Shaping a minibinder against CFA/III pilin

Our target is CFA/III pilin, a building block of the pili of enterotoxigenic Escherichia coli. The site is made mostly of surface loops, and the binder is a helical protein of 69 residues.

The target sequence: GSHMDSRTVSELVTNTNTIRVAMKDAYQRDGKYPDYQAPLSLTADSIKTDSTGIAVAQLVQLGKLTPDEARNGISGDYIGIGGAITSSGSTINKGFAMELNGLSQEQCRSILGQVGDNWEYVAVGTSPSGSYDALSAGAVNMLAATDNTTILRSLAANGQVSLTAEKILKTCTATVNSITLASR

The starting binder: DLEEYLEGFREFLEYLQNQLDNGKITEEEMEYYVRSYIERQVEFAAEDDPEFAERLRRELEEVYERFRR

Computed backbone of the complex, before any changes:
Amino acid sequence: GSHMDSRTVSELVTNTNTIRVAMKDAYQRDGKYPDYQAPLSLTADSIKTDSTGIAVAQLVQLGKLTPDEARNGISGDYIGIGGAITSSGSTINKGFAMELNGLSQEQCRSILGQVGDNWEYVAVGTSPSGSYDALSAGAVNMLAATDNTTILRSLAANGQVSLTAEKILKTCTATVNSITLASR
Amino acid sequence: DLEEYLEGFREFLEYLQNQLDNGKITEEEMEYYVRSYIERQVEFAAEDDPEFAERLRRELEEVYERFRR
């Protein structure tokens, strides 16, 4: 029902913050975040032993994230994480991005309302369960110009705008939506 | 509810088939990703309803079998 959907959205939002802290704790001192590796091989068992470079699996094995926190509780997939570029001309992942796939219109808009201003980069796409279209395209460019429907916040000039209700209602318009959140 | 899972799975299979056709994954990788997807969706469903989860497993396996033909 709607109460369970609301709780599921709130739990996912909480988990994004847990992941952000875990990512910074695990990788920031390395001077770069890991490149995207698709979490297509993960199950509750394999996440504990996977060695293919999947970021959430590394966080679980380091004790910084539980398997449940690593999972998108809406789609049933594990949360995809990849690198993000924070300065022009750089190829070094000084930021990271996560992609939340498989969202209904209502879920997508609710998540934007709860997390949007807390992340330096916010974008909306249409990745269904099993897919990570934003991360599969390569390191997320956090310097991309904002617009009203797709890249809602970024590190571009004047890109740190608040996500108003009016702006949120103009996005997440597909049957299936996805959100990409990125941070330095 | 069942139909939402099946629709999502069909979309995933089409995505993987496109990756296979474009040489981005191998047939062995496709099989592995499909089996992993089935397992994690069944695990996800089983948290709320183990009987539904076992029905879901049979239905997803059936969809994949038909897809492979």
């Amino acid at each position: 029902g709607s109460h369970m959907d609301s709780r599921t959205v709130s739990e996912l939002v909480t988990n994004t913050n847990t992941i952000r802290v875990a990512m910074k704790d695990a990788y920031q001192r390395d001077g770069k975040y890991p490149d995207y590796q698709a979490p297509l091989s993960l199950t509750a068992d394999s996440i504990k032993t996977d060695s293919t470079g999947i970021a959430v699996a590394q966080l679980v094995q380091l004790g910084k994230l539980t398997p449940d926190e690593a999972r998108n509780g809406i789609s049933g997939d594990y949360i995809g994480i990849g690198g993000a570029i924070t300065s022009s001309g750089s190829t070094i992942n000084k930021g990271f991005a996560m992609e939340l796939n498989g969202l209904s219109q209502e879920q997508c808009r609710s998540i934007l309302g709860q997390v949007g201003d807390n992340w330096e980069y916010v974008a909306v796409g249409t990745s269904p369960s099993g897919s990570y279209d934003a991360l599969s395209a390569g390191a997320v460019n956090m310097l991309a110009a904002t617009d009203n429907t797709t890249i809602l916040r970024s590190l571009a000039a004047n890109g740190q705008v608040s996500l108003t209700a009016e702006k949120i209602l103009k996005t997440c318009t597909a049957t299936v939506n996805s959100i990409t959140l990125a941070s330095r | 509810d069942l139909e939402e899972y099946l629709e999502g799975f069909r979309e995933f299979l089409e995505y993987l088939q496109n990756q296979l056709d474009n040489g981005k994954i191998t047939e062995e990788e496709m099989e592995y990703y499909v089996r992993s997807y089935i397992e994690r969706q069944v695990e996800f469903a089983a948290e709320d309803d183990p009987e539904f989860a076992e029905r879901l497993r049979r239905e997803l396996e059936e969809v994949y079998e038909r897809f492979r033909r």

Every structure and binding change here is a computational prediction, and none has been observed in an experiment.

The binder's second helix lies across two target loops, one running from Pro39 to Ala44 and the other from Arg71 to Tyr78. Its first helix approaches a third, around target Gly130. Swaps always refer to the binder, and we compare each mutant with the parent sequence, meaning the best design so far.

Consider F12M/Y15F/F44H. Relative to the parent sequence, predicted affinity drops sharply. In the parent, binder Phe12 rests on target Leu40 and Gly130, Tyr15 grazes target Ser136, and Phe44 covers the target loop from Gly73 to Gly76. The mutant has no reliable docking position. Replacing both phenylalanines may weaken the nonpolar contact, but we cannot separate the three swaps.

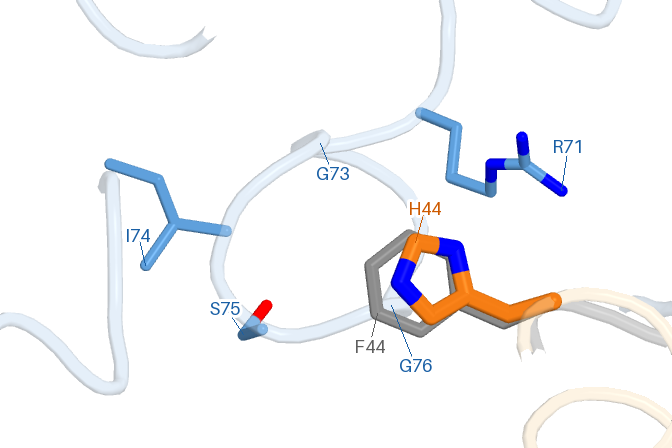
F44H overlaid on the parent's pose near target Arg71 and Gly73 to Gly76, with the old side chain gray, the new one orange and target residues blue. Each close-up shows one of several predicted models, with close polar atoms joined by dashes; the text follows the consensus of the predictions, so the two can differ.

Binding after F12Y/E14N/M30L is predicted to be much weaker, again without a dependable pose. Of the original residues, only Phe12 holds steady contact with the target. A hydroxyl beside target Leu40 could be costly to bury, though the other swaps might disturb the binder itself.

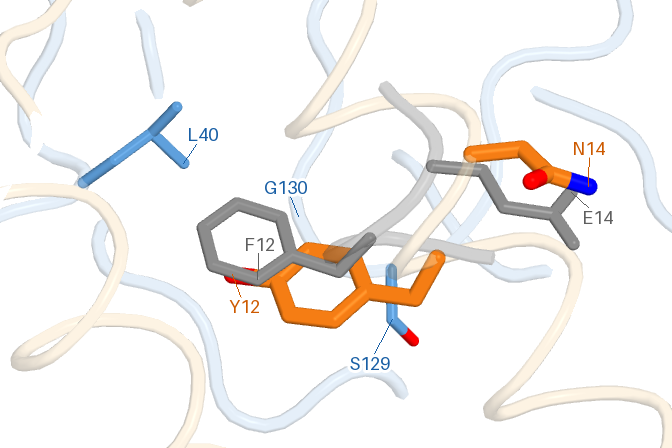
F12Y and E14N, shown with target Leu40, Ser129 and Gly130.

F12A/S36G/E47R, applied to this binder, yields a far looser complex in the model, and a different pose. Binder Ser36 had hydrogen-bonded to the backbone of target Ser41, whereas glycine makes no lasting contact. Ala12 now forms a backbone hydrogen bond with target Gln114. Position 47 trades its salt bridge with target Arg71 for one with Glu69. These new contacts apparently cannot replace the old arrangement.

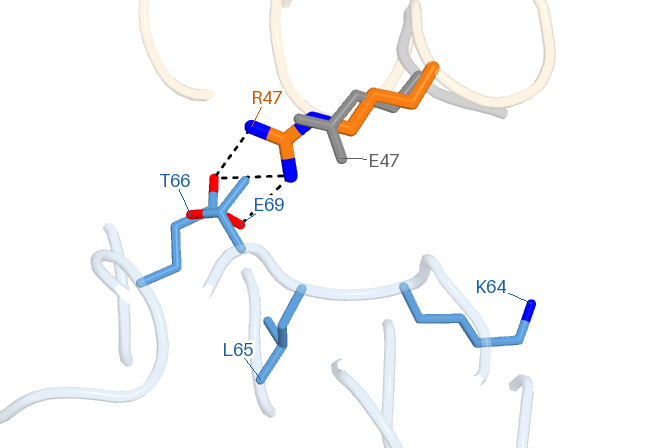
E47R near target Lys64, Leu65, Thr66 and Glu69, with the old binder overlaid on the new pose.

E11K/F44I/E47L is worth a look, because it hardly moves predicted binding. Position 11 loses a faint touch on target Pro128. Ile44 contacts target Arg71, Gly73 and Gly76, giving up Ile74 and Ser75. Leu47 loses the salt bridge to Arg71, but also escapes the like charge of target Asp68, and binder Glu43 takes over the bridge. Gains and losses may cancel, and we keep the parent.

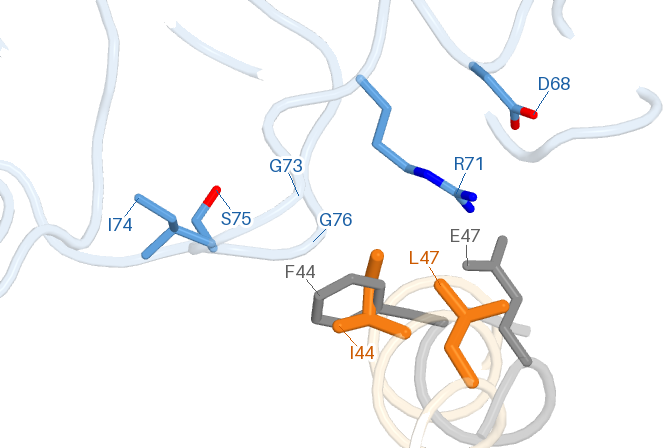
F44I and E47L beside target Asp68, Arg71 and Gly73 to Gly76.

Consider Y32L. The binder's computed affinity rises. Leucine sits against target Ser41 just as tyrosine did, and binder Arg40 gains a contact with target Leu42. Perhaps the smaller side chain, which also favors a helix, lets the second helix settle more comfortably. This swap stands alone, so it earns the credit, and the mutant becomes the parent sequence.

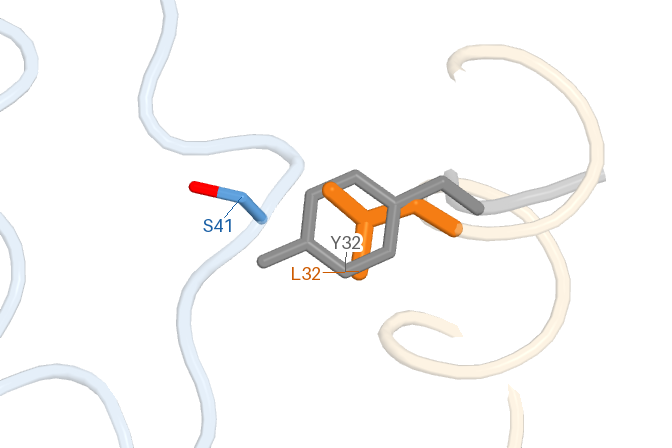
Y32L next to target Ser41.

Binding after L16N/S36T/F44Q is expected to be far weaker. Leu16 only brushed target Leu40, but Ser36 held the backbone of target Ser41 and Phe44 covered the Gly73 loop. Glycines leave backbone exposed for a flat ring to lie on, and a polar, flexible glutamine is probably a poor substitute. With no convincing pose, that remains an inference.

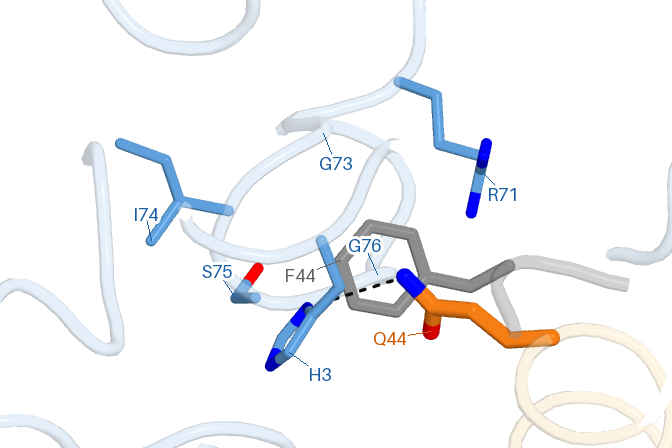
F44Q with target His3, Arg71 and Gly73 to Gly76.

S36H/Y37N/F44S, applied to this parent, yields a much looser predicted binder that the model cannot place with confidence. Histidine puts bulk where the small Ser36 met target Ser41. Meanwhile the binder loses the Tyr37 ring from target Gly130 and the Phe44 ring from the Gly73 loop. Any of these could contribute.

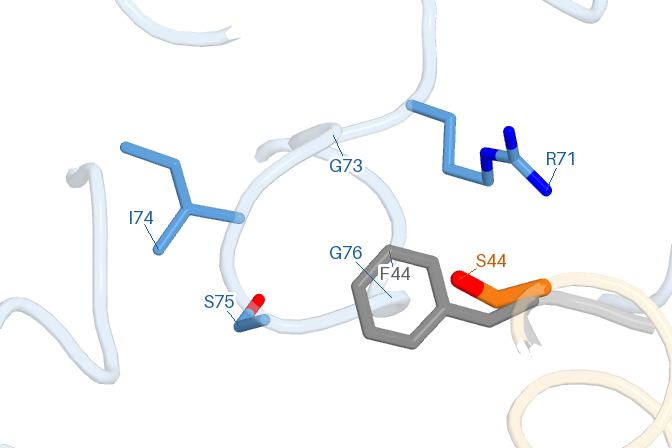
F44S overlaid on the parent's pose, beside target Arg71 and Gly73 to Gly76.

E11I/Y37H/R40I is worth a look, because it severely impairs modelled binding. Glu11 and Tyr37 lay by target Pro128 and Gly130, respectively. Binder Arg40 did much more, hydrogen-bonding to the backbone of target Leu40 and Leu42, pairing with Asp77, and leaning on Leu42 and Tyr78. Isoleucine can supply none of those polar bonds, which may be why no trustworthy pose emerges.

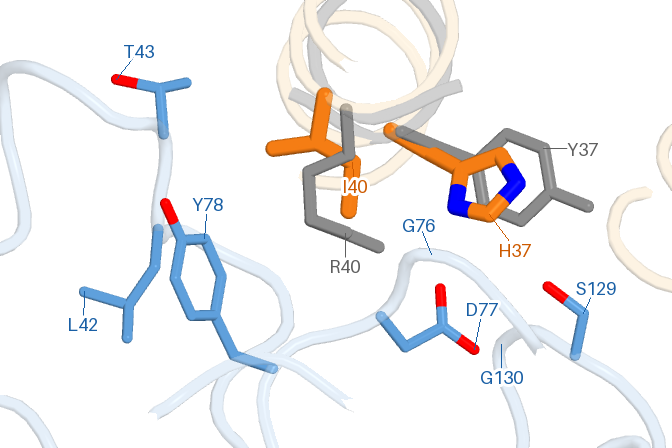
R40I and Y37H with target Leu42, Thr43, Gly76 to Tyr78, Ser129 and Gly130.

Consider E11V. Predicted affinity is essentially neither raised nor lowered. Glutamate only skimmed target Pro128, and valine makes no persistent contact. This edge position seems to contribute little, and the parent stays.

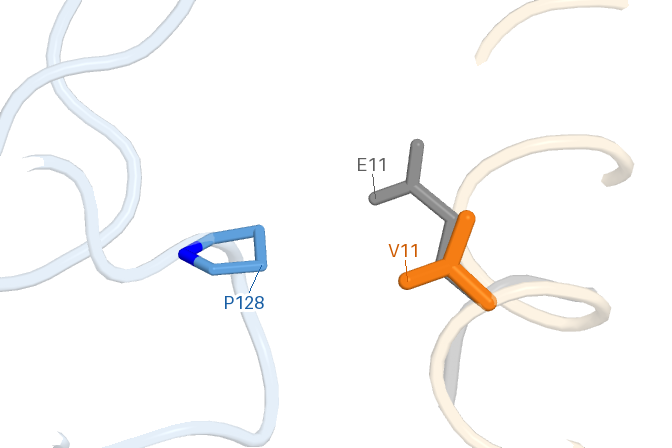
E11V near target Pro128.

Binding after Y5K/Q19L/V42A is predicted to be stronger. None of these positions steadily touches the target before or after, and binder Arg40 actually loses its contact with target Leu42. The contacts do not explain the gain, though the binder's own helices may be better supported. All three swaps join the parent sequence.

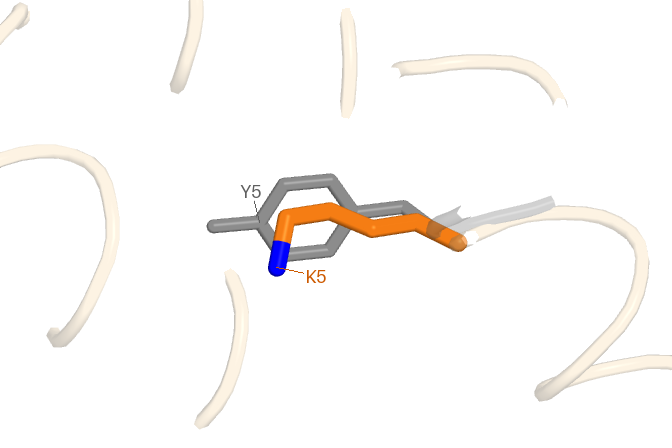
Y5K, with no target residue close enough to draw.

Y15A/Y33F/R40W, applied to this parent, yields a far looser binder in the calculation, with no settled pose. Tyr15 was marginal, near target Ser136, and Tyr33 lay against target Leu40 and Ser41. Tryptophan at 40 might stack on target Tyr78, but it has no charge for Asp77 and is unlikely to reproduce arginine's backbone bonds.

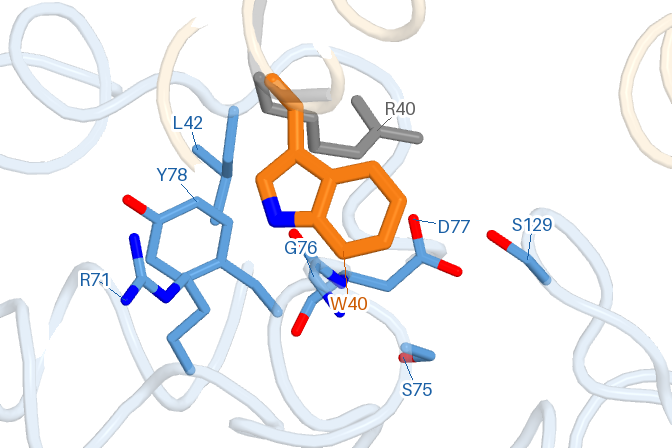
R40W overlaid on the parent's pose, among target Leu42, Arg71, Ser75 to Tyr78 and Ser129.

G8E/F12V/E47K is worth a look, because it greatly impairs predicted binding. Glu8 newly grazes target Ser129, and Val12 meets Ser129 in place of Leu40 and Gly130. Lys47 pairs with target Asp68 instead of Arg71. Binder Tyr37 and Arg40 gain hydrogen bonds, to target Ser129 and Arg71 respectively, but Phe44 slips off target Ile74 and Ser75. Extra polar contacts apparently do not repay the lost packing.

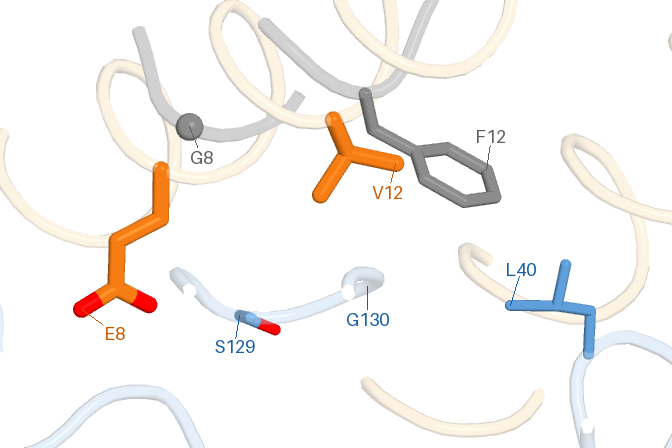
F12V and G8E beside target Leu40, Ser129 and Gly130.

Consider Y33H/S36M/F44Y. Computed affinity falls steeply, and the pose becomes uncertain. Tyr33 and Ser36 both met target Ser41, where methionine brings more bulk and no hydroxyl. Phe44, which in this parent also touches target Arg71, keeps its ring but gains a polar tip. We cannot tell whether that change would be tolerated alone.

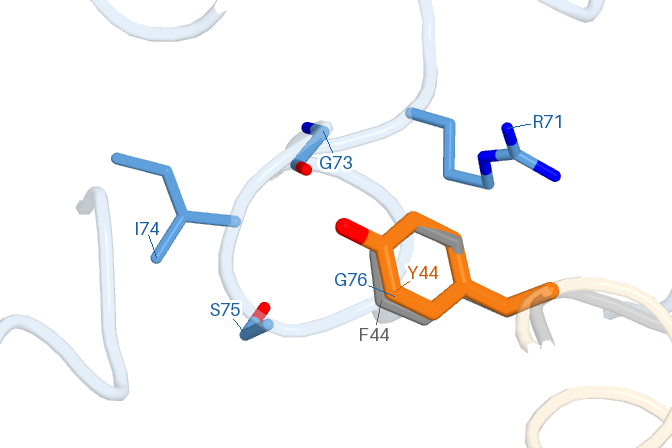
F44Y overlaid on the parent's pose, against target Arg71 and Gly73 to Gly76.

Binding after Y37S/E43S/F44T is much weaker in the model, which finds no secure placement. Tyr37 lightly touched target Ser129 and Gly130, Glu43 hydrogen-bonded to the backbone of target Ala44, and Phe44 spanned the Gly73 loop. All three replacements are short and polar, and probably cannot reach as far.

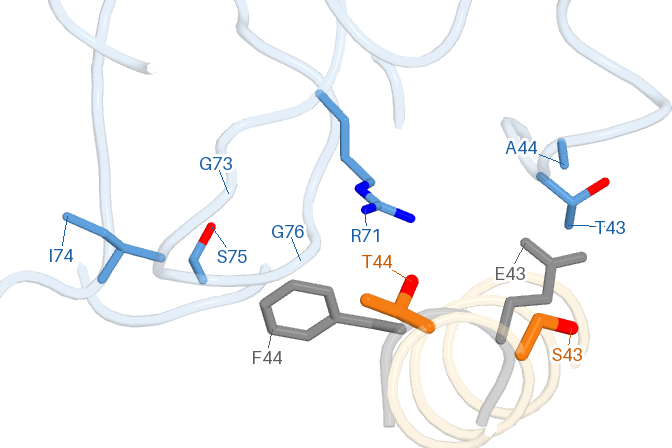
F44T and E43S overlaid on the parent's pose, with target Thr43, Ala44, Arg71 and Gly73 to Gly76.

G8E/M30F/E39Q, applied to this parent, yields a tighter predicted binder. Glu8 just reaches target Ser129, position 30 stays off the interface, and Gln39 rests on target Thr43 as glutamate did. So little changes that the contacts offer no clear explanation. Replacing a glycine may steady the first helix, although G8E also appeared in a much weaker mutant. We carry all three swaps forward.

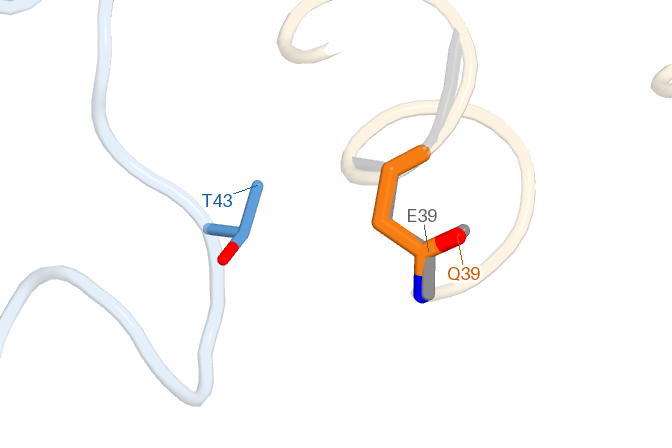
E39Q beside target Thr43.

S36T/Q41N/E47D is worth a look, because it markedly impairs predicted binding. Thr36 touches target Ser41 and Leu42 but lacks serine's backbone hydrogen bond. The shorter Asn41 loses the bond Gln41 made to the backbone of target Ser75, while Asp47 still pairs with target Arg71. Elsewhere, binder Arg40 loses its bond to target Leu40, and binder Leu32 and Glu43 lose their packing on Ser41 and Ala44. These conservative swaps seem to upset a precise fit.

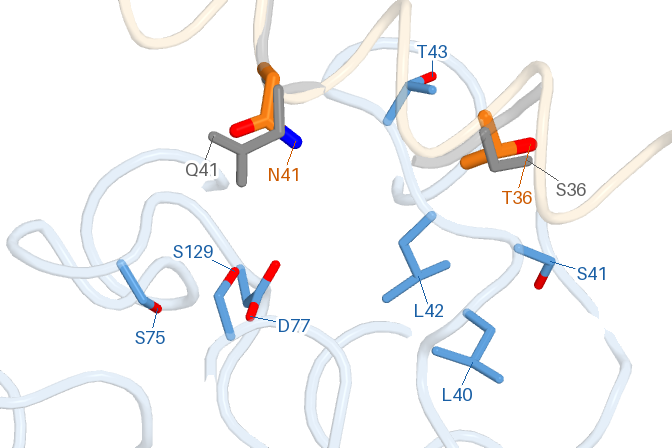
S36T and Q41N with target Leu40 to Thr43, Ser75, Asp77 and Ser129.

Consider E11V/F12H/F44M. Relative to the parent sequence, expected affinity is lowered. Val11 again leaves target Pro128, which made little difference on its own. Met44 keeps the target neighbors of phenylalanine, and binder Arg40 regains target Leu42. His12, however, touches target Gly130 without Leu40. That lost hydrophobic contact is a plausible cause, though methionine may also fit less well.

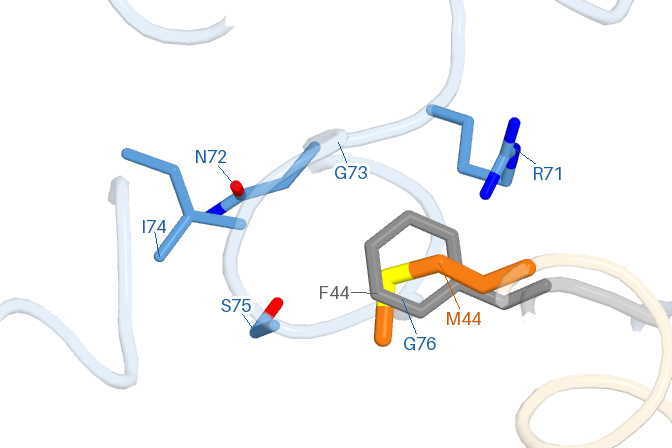
F44M against target Arg71 through Gly76.

Binding after R40E/E43Q/E47D is predicted to be far weaker, with no credible pose. Glu43 had held target Ala44, and Glu47 had paired with target Arg71. The likeliest problem is position 40, where glutamate cannot donate arginine's hydrogen bonds and would repel target Asp77.

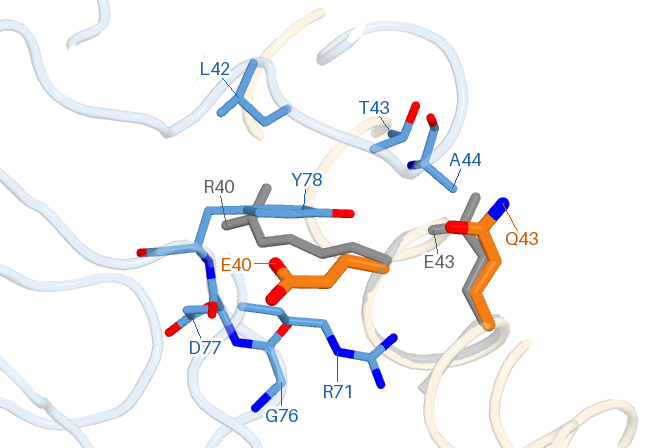
R40E and E43Q overlaid on the parent's pose, with target Leu42 to Ala44, Arg71 and Gly76 to Tyr78.

The best design is therefore Y5K/G8E/Q19L/M30F/Y32L/E39Q/V42A. It has a confidently modelled interface and is predicted to bind far better than the starting binder.

Its sequence: DLEEKLEEFREFLEYLQNLLDNGKITEEEFELYVRSYIQRQAEFAAEDDPEFAERLRRELEEVYERFRR

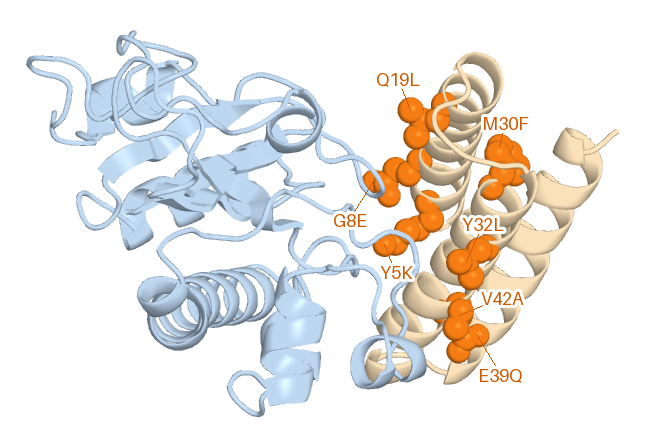
The final complex, with the target pale blue, the binder pale orange and side chains that differ from the start as orange spheres.

So what does this target want? The predictions favor a helix that satisfies the exposed backbone of its loops. Binder Arg40 bonds to target Leu40 and Leu42 and pairs with Asp77, a small Ser36 bonds to target Ser41, and Gln41 and Glu43 reach target Ser75 and Ala44. Nonpolar packing surrounds them, with binder Phe12 on target Leu40 and Gly130, Leu32 and Tyr33 by target Ser41, and Phe44 across the Gly73 loop. Isoleucine at 44 is tolerated in one combination, where Glu43 also replaces Glu47 as the partner of target Arg71.

The predictions argue against replacing Arg40, Ser36 or Phe12, shortening Gln41, or putting polar residues at 44 or positive ones at 47, although all those swaps came with others. They favor keeping the central contacts intact and refining the rim and the body of the binder.